# Design review: a nanobody against a universal stress protein

The target was a universal stress protein from Pseudomonadota.

Target sequence: MYKHILIATDGSELSSRGLEHGLRLASATGARATIITVTEPWQSVDAGQVWGGAASLLEEYRTHAEQAATKILDGARERASALGVEHETVYVADAYPGDAILETAEERDADVIVMASHGRRGLNRLLLGSQANTVITHSKIPVLVVR

Starting nanobody, numbered sequentially along the chain: QVQLVETGGGLVQPGGSLRLSCTASGFSISDFELRWVRQAPGKGLEWLSGIYPRIDRSTYADSVKGRFTISRDNAKNTLYLQMNSLQPDDTAVYFCAALNNILVITDGLSSPLEYWGQGTQVTVSS

Predicted starting complex, target first:
Amino acid sequence: MYKHILIATDGSELSSRGLEHGLRLASATGARATIITVTEPWQSVDAGQVWGGAASLLEEYRTHAEQAATKILDGARERASALGVEHETVYVADAYPGDAILETAEERDADVIVMASHGRRGLNRLLLGSQANTVITHSKIPVLVVR
Amino acid sequence: QVQLVETGGGLVQPGGSLRLSCTASGFSISDFELRWVRQAPGKGLEWLSGIYPRIDRSTYADSVKGRFTISRDNAKNTLYLQMNSLQPDDTAVYFCAALNNILVITDGLSSPLEYWGQGTQVTVSS
Repeated sequence: MYKHILIATDGSELSSRGLEHGLRLASATGARATIITVTEPWQSVDAGQVWGGAASLLEEYRTHAEQAATKILDGARERASALGVEHETVYVADAYPGDAILETAEERDADVIVMASHGRRGLNRLLLGSQANTVITHSKIPVLVVR
Repeated sequence: QVQLVETGGGLVQPGGSLRLSCTASGFSISDFELRWVRQAPGKGLEWLSGIYPRIDRSTYADSVKGRFTISRDNAKNTLYLQMNSLQPDDTAVYFCAALNNILVITDGLSSPLEYWGQGTQVTVSS
């Protein structure tokens, strides 16, 4: 029996179906939910400038990412409340989503992960996106993949 | 005072090896994701490698995969980067960073903790 469900969402239509499924599972089982969204890391900053210019670009990126994450998580909180699910929301900045999901599952002591098969970039024909594949490959707890 | 200090930089010949250390003071690295980043002359920042506090995973940029190894020793409050097969293109200032970026958001957004070192110079030249 699940008691603490970690639900990943990136605001896309597919991930929203995963969110809905995970929240209904939490409601049906009486589990609490942690709803996570992750913004991808910067990999390099194109600049002919030294630290000062790079730091400014990073700050702008982070502000935009935070605003997007806030909107996603506000919507998720509203849905969780409507379904009567005890919940918390988590934002992980500047990280690879699969690794962040795994790390947060450990840190929050989740007993199941619910996620979509693909994220925002999931219009390809693969069975699993790279982040879902990472989670399935490395998780020590059950993973429910919603298609 | 919160501080990260890199050591172990220096001059090395092509094909050589160096081990960088990054020691934290004023906080424990145990709950932090740790990263190595470099800045080559006239270039921007390049993210090299990361290691997580709870899962047994390390990540590497393609440019260093197979040559560099990240590790941490929580008891010594220290992060390491073992660099092998160094080439002139690896010449850069190397920085360590510590991030506690899992943010619980109930009624608002809290700020992540992020600490950076001052950097250590690595020069690969014959």

Every structure and change in binding was predicted, not measured.

## Round 1: E114P

E114, in the binder's CDR3, formed a salt bridge with target R62. The E114P swap reduced predicted affinity, and no reliable pose emerged. Losing the charge pair may have been responsible, as may proline's constraint on the backbone.

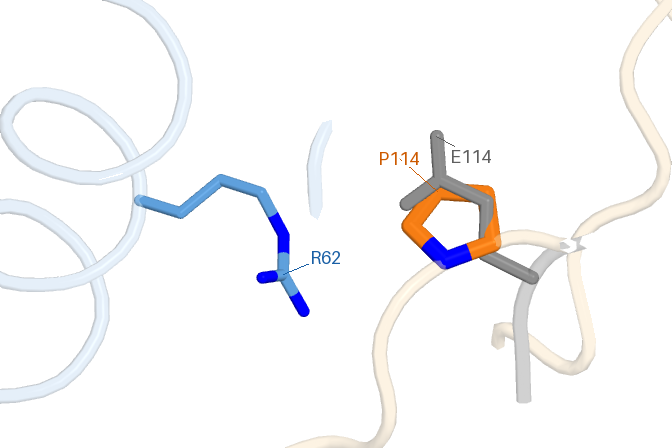
E114P beside target R62, with the old side chain gray, the new one orange and target residues blue. Throughout, dashed lines are the polar contacts of just the one model drawn; the text goes by what most predictions agree on, which may be fewer bonds.

## Round 2: L109H

CDR3 residue L109 rested against target E66. The L109H variant was predicted to bind about as strongly as the parent, the best design so far, and was set aside. Histidine made no lasting contact, suggesting that the leucine had contributed little.

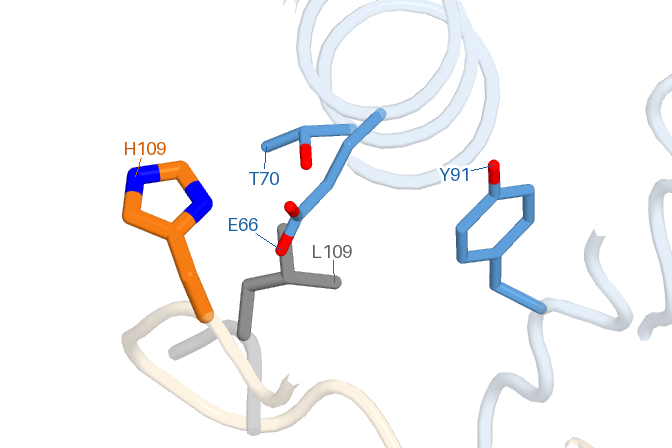
L109H with target E66, T70 and Y91.

## Round 3: R54T

R54, in CDR2, made a salt bridge and a backbone hydrogen bond to target E103 and lay against E106 and E107. For R54T, predicted affinity fell sharply. The variant could not be placed reliably, probably because short, neutral threonine could not complement this acidic helix.

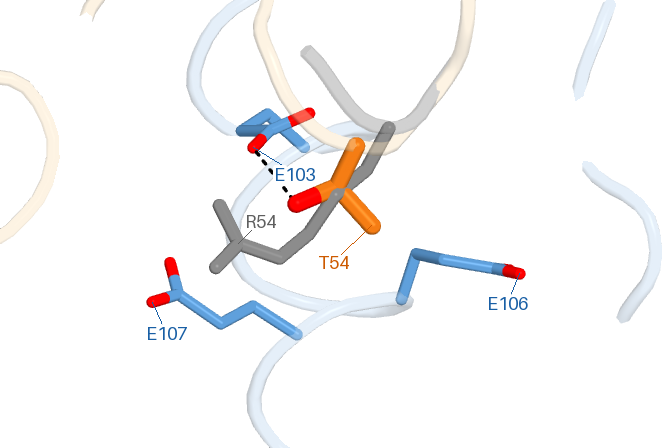
R54T with target E103, E106 and E107.

## Round 4: N101R and L103V

In CDR3, N101 hydrogen-bonded to the backbone of target A93, while L103 lay against target Y91 and paired with its backbone. Together, the swaps were predicted to leave binding essentially unchanged, and neither was kept. R101 traded the A93 bonds for contact with target D94, and V103 retained only the backbone bond, which needs no particular side chain.

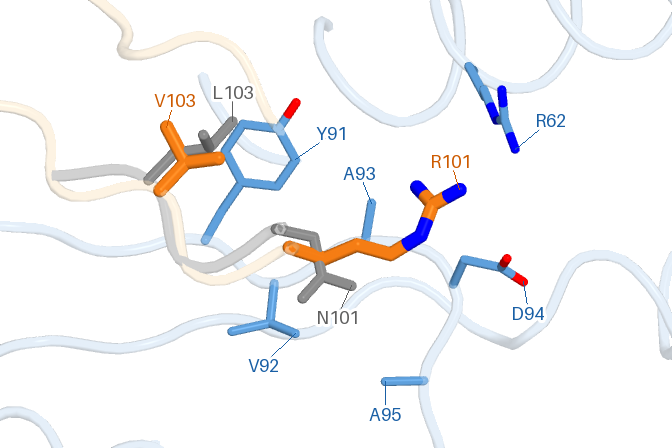
N101R and L103V with target R62 and Y91 through A95.

## Round 5: T106S

CDR3 residue T106 only grazed target R77. Modelled engagement by T106S persisted almost unchanged, so the parent stayed. Serine brushed R77 just as lightly, implying that threonine's methyl group mattered little.

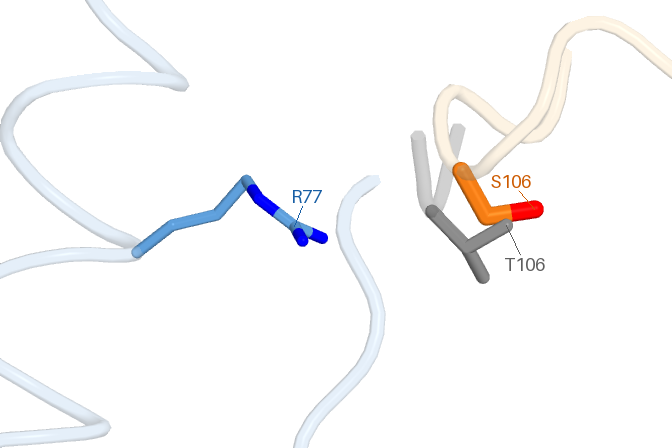
T106S with target R77.

## Round 6: L99Y and I105M

In CDR3, L99 skimmed target D94, while I105 leaned on target Y91 and hydrogen-bonded through its backbone to R77 and T89. The double swap was roughly neutral for predicted affinity and was not adopted. Y99 remained peripheral. M105 kept the T89 and Y91 contacts, reached target T70 and lost the R77 bond, possibly an even trade.

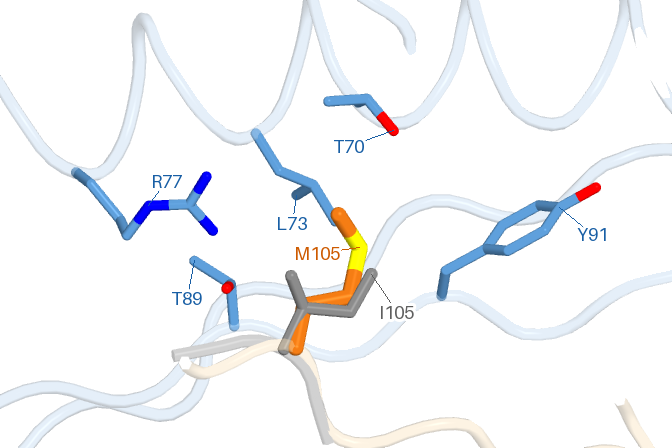
I105M with target T70, L73, R77, T89 and Y91.

## Round 7: Y52D

Y52, in CDR2, sat against target D99 and E103 and hydrogen-bonded to D99. The Y52D variant was predicted to bind far more weakly than the parent. It had no dependable pose, plausibly because the swap removed a ring and put a negative charge beside acidic residues.

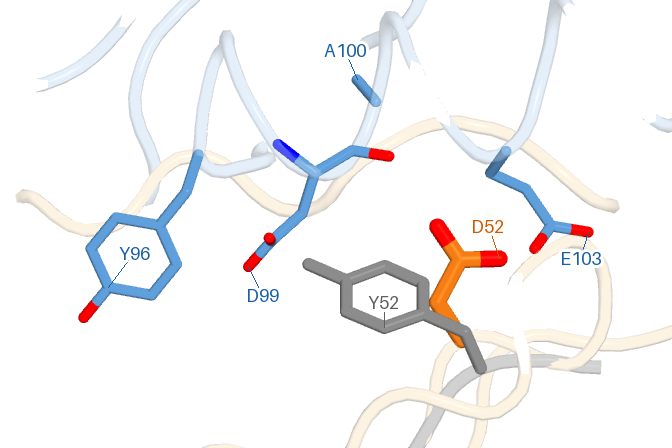
Y52D, laid onto the parent's pose, with target Y96, D99, A100 and E103.

## Round 8: I55K

CDR2 residue I55 nestled against target D99, L102 and E103, with a backbone hydrogen bond to E103. For I55K, computed affinity dropped steeply, and no convincing pose was found. Despite the surrounding acids, this position seemed to need a nonpolar side chain against L102.

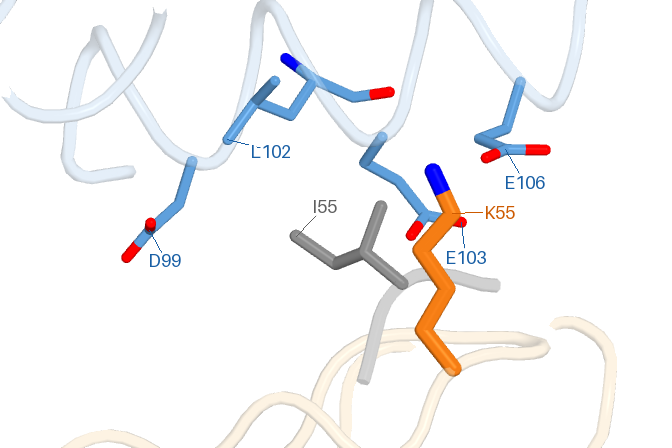
I55K, laid onto the parent's pose, with target D99, L102, E103 and E106.

## Round 9: Y52F

This swap removed the hydroxyl from binder Y52, which touched target E103 and hydrogen-bonded to D99. Y52F was predicted to make a better binder and became the parent. The hydrogen bond disappeared, but the ring now met target A95 and A100 as well as D99 and E103. A snugger nonpolar fit probably outweighed both that loss and a new approach between the positive charges of binder R35 and target R62.

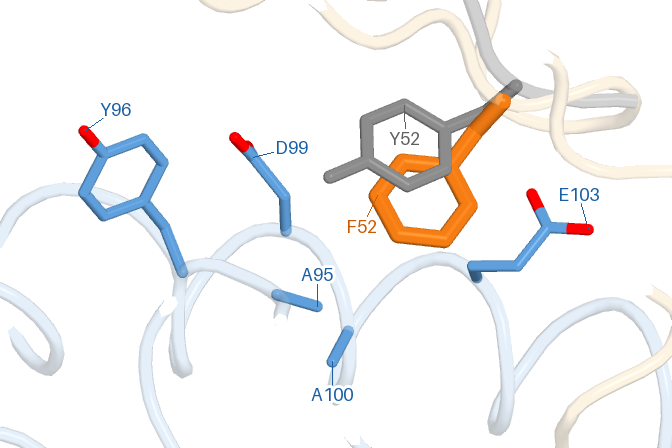
Y52F with target A95, Y96, D99, A100 and E103.

## Round 10: F52N and R54N

Binder F52 covered target A95, D99, A100 and E103, while binder R54 salt-bridged to E103 and touched E107. With asparagine at both positions, predicted engagement waned severely, leaving no trustworthy pose. Losing the ring, the charge or both could explain this.

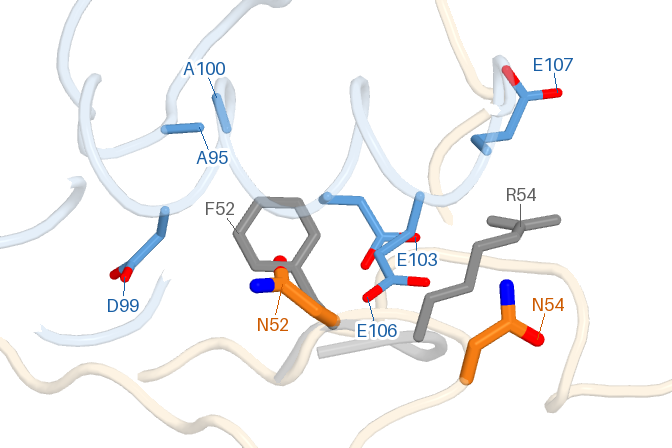
F52N and R54N, laid onto the parent's pose, with target A95, D99, A100, E103, E106 and E107.

## Round 11: E33Y

E33, in CDR1, made only glancing contact with target D94. The E33Y swap enhanced predicted affinity and was carried forward. Y33 lay against target A95 and hydrogen-bonded to the D94 backbone, while binder R35 lost its own bond to that backbone. The gain may have come from the new contacts or from removing a negative charge near D94.

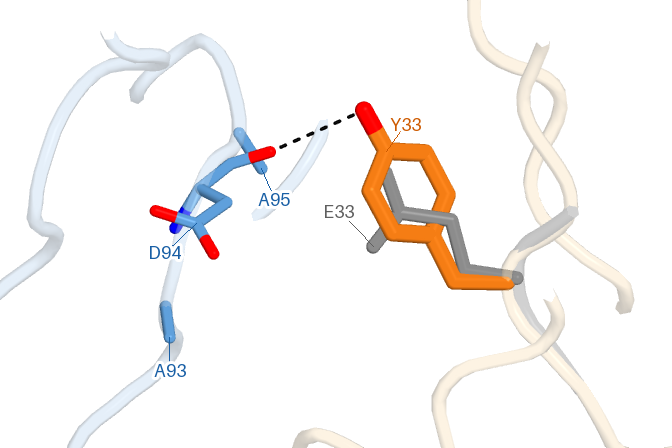
E33Y with target A93, D94 and A95.

## Round 12: D107G and G108T

In CDR3, D107 brushed target R77 and G108 had no consistent partner. The double variant was predicted to bind more strongly than the parent and replaced it. Neither new residue held a contact with the target, although binder F52 now reached target V92. The contacts did not clearly explain the gain, and neither swap could be credited alone.

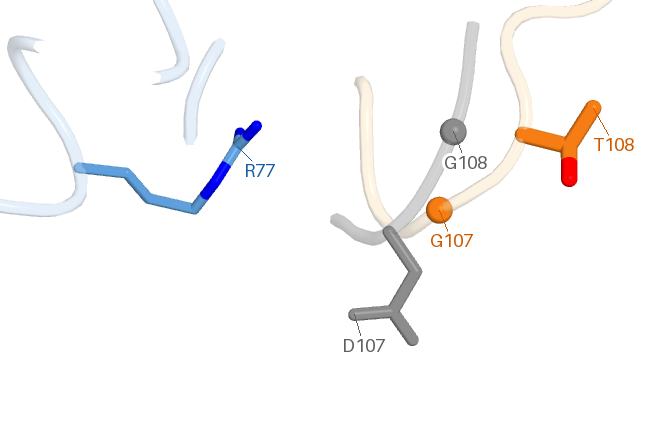
D107G and G108T with target R77.

## Round 13: N101D and L103I

Binder N101 touched target A93 and hydrogen-bonded to its backbone, and binder L103 paired with the backbone of target Y91. For this variant, predicted affinity fell relative to the parent.

D101 lost the A93 bonds and sat near the negative charge of target E103, whereas I103 kept its backbone bond and leaned on Y91. Elsewhere, binder W47, L99 and I102 lost contacts, though Y33 recovered those with target D94 and A95, which had lapsed in the parent. Since round 4 had shed the A93 bonds without penalty, repulsion at D101 was the likelier cause, but it was not tested alone.

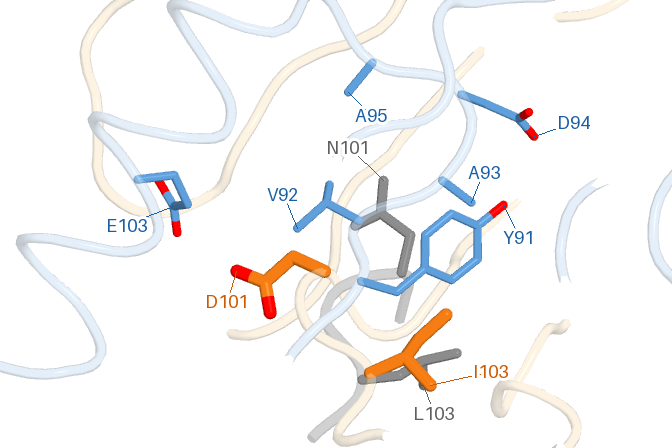
N101D and L103I with target Y91 through A95 and E103.

## Round 14: R54Y

Binder R54 lay along target E103, E106 and E107, salt-bridged to E103. R54Y was predicted to leave a much poorer binder, and its pose was uncertain. As with threonine, the missing positive charge was the probable cause, and aromatic bulk did not compensate.

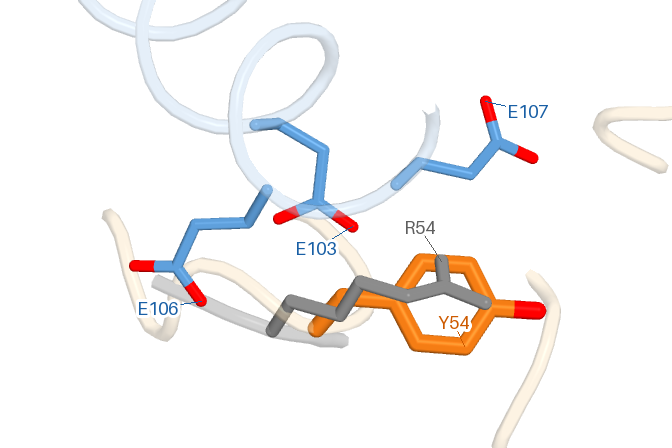
R54Y, laid onto the parent's pose, with target E103, E106 and E107.

## Round 15: R35K and L99F

R35, in CDR1, touched target W42 and salt-bridged to D94, close to R62. Binder L99 also rested on D94. Modelled engagement waned with these swaps.

K35 kept the salt bridge and stayed near R62 but lost W42, while F99 added contact with target A93. Binder framework residue W116 also lost target W42 and L58. Looser packing around W42 may have been to blame, though the swaps' effects could not be separated.

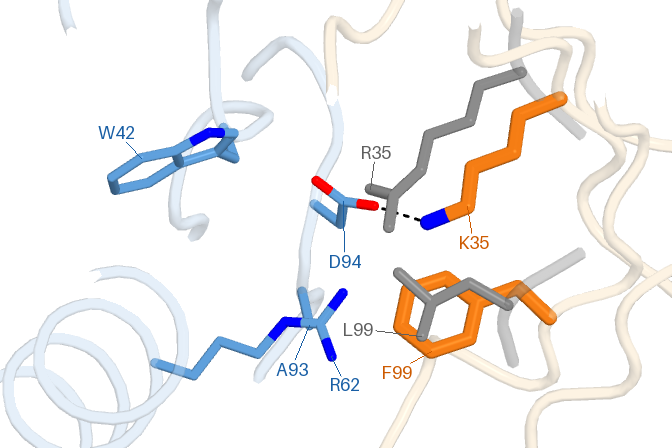
R35K and L99F with target W42, R62, A93 and D94.

## Round 16: F52Y

Binder F52 contacted target V92, A95, D99, A100 and E103. Restoring tyrosine reduced predicted affinity. Y52 regained the D99 hydrogen bond but lost V92, A95 and A100, and binder W47 traded contact with target P41 and Y96 for Q43. This supported the inference that nonpolar fit mattered more here than the hydrogen bond.

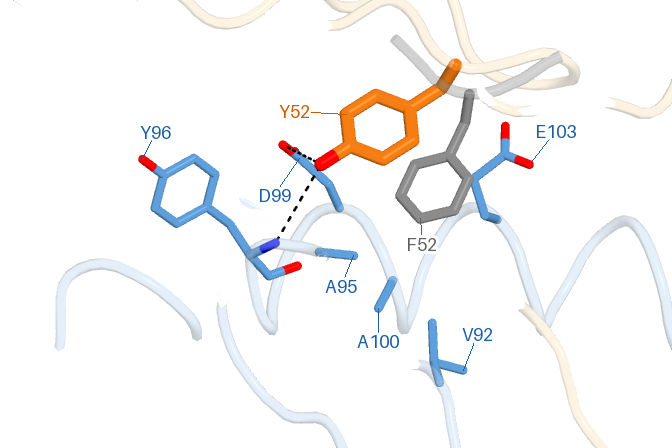
F52Y with target V92, A95, Y96, D99, A100 and E103.

## Round 17: F52Y and P53Y

Binder F52 occupied the same patch, and its neighbour P53 rested against target E103. With tyrosine at both positions, the variant was predicted to bind far more weakly than the parent.

Y52 touched target D99 and hydrogen-bonded to the Y96 backbone, while Y53 scarcely reached E103. Binder R54 lost its E103 salt bridge, and binder W47 and R57 lost their packing against target P41 and H138, respectively. The drop exceeded that for F52Y alone, suggesting that proline helped hold CDR2 in shape.

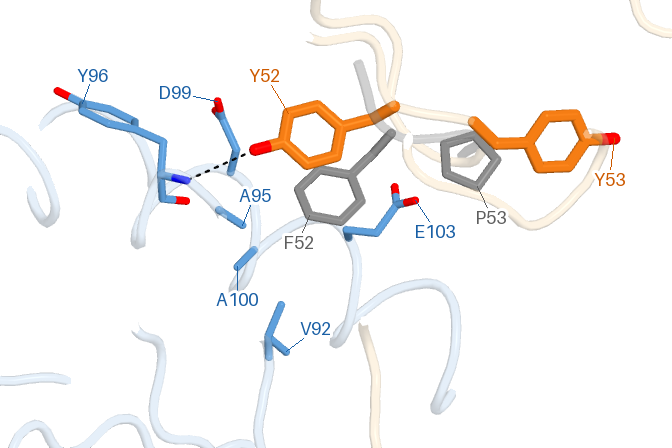
F52Y and P53Y with target V92, A95, Y96, D99, A100 and E103.

## The design carrying E33Y, Y52F, D107G and G108T

The best design came from round 12. It was predicted to bind far better than the starting nanobody, and its interface was modelled with confidence.

Final sequence: QVQLVETGGGLVQPGGSLRLSCTASGFSISDFYLRWVRQAPGKGLEWLSGIFPRIDRSTYADSVKGRFTISRDNAKNTLYLQMNSLQPDDTAVYFCAALNNILVITGTLSSPLEYWGQGTQVTVSS

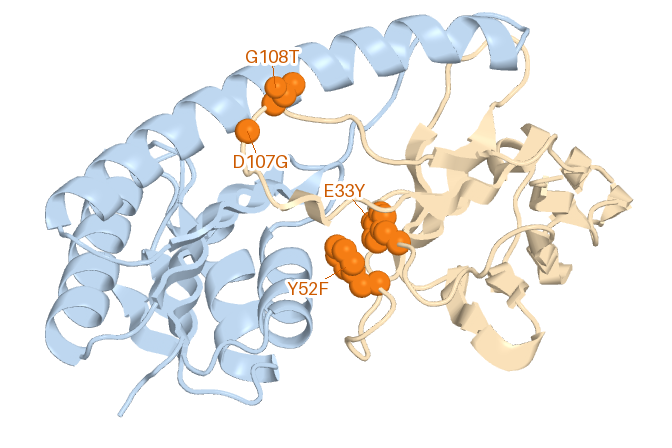
The whole final complex, with the target pale blue, the binder pale orange and the side chains changed from the start as orange spheres.

## What the predictions favored

The predictions were most sensitive to CDR2, which faced the target's acidic helix from D99 to E107. They favored phenylalanine at binder position 52, proline at 53, positively charged arginine at 54 and nonpolar isoleucine at 55. They also preferred tyrosine to glutamate at 33, glutamate to proline at 114 opposite target R62, and the G107 and T108 pair, whose benefit remained unexplained.

Binder positions 103 and 105 paired with the target's strand at Y91 and T89 through their backbones, and tolerated valine and methionine, respectively, within double swaps. Framework residues V37, L45, W47, F95 and W116 supplied a hydrophobic surface for target W42 and W51, and binder R57 engaged target D99 and H138, but none of these was varied.

The predictions argued against aspartate or tyrosine at binder position 52, uncharged residues at 54, and lysine at 55, however acidic its surroundings. Less certainly, because the evidence came from double swaps, they also disfavored tyrosine at 53, aspartate at 101, and R35K combined with L99F.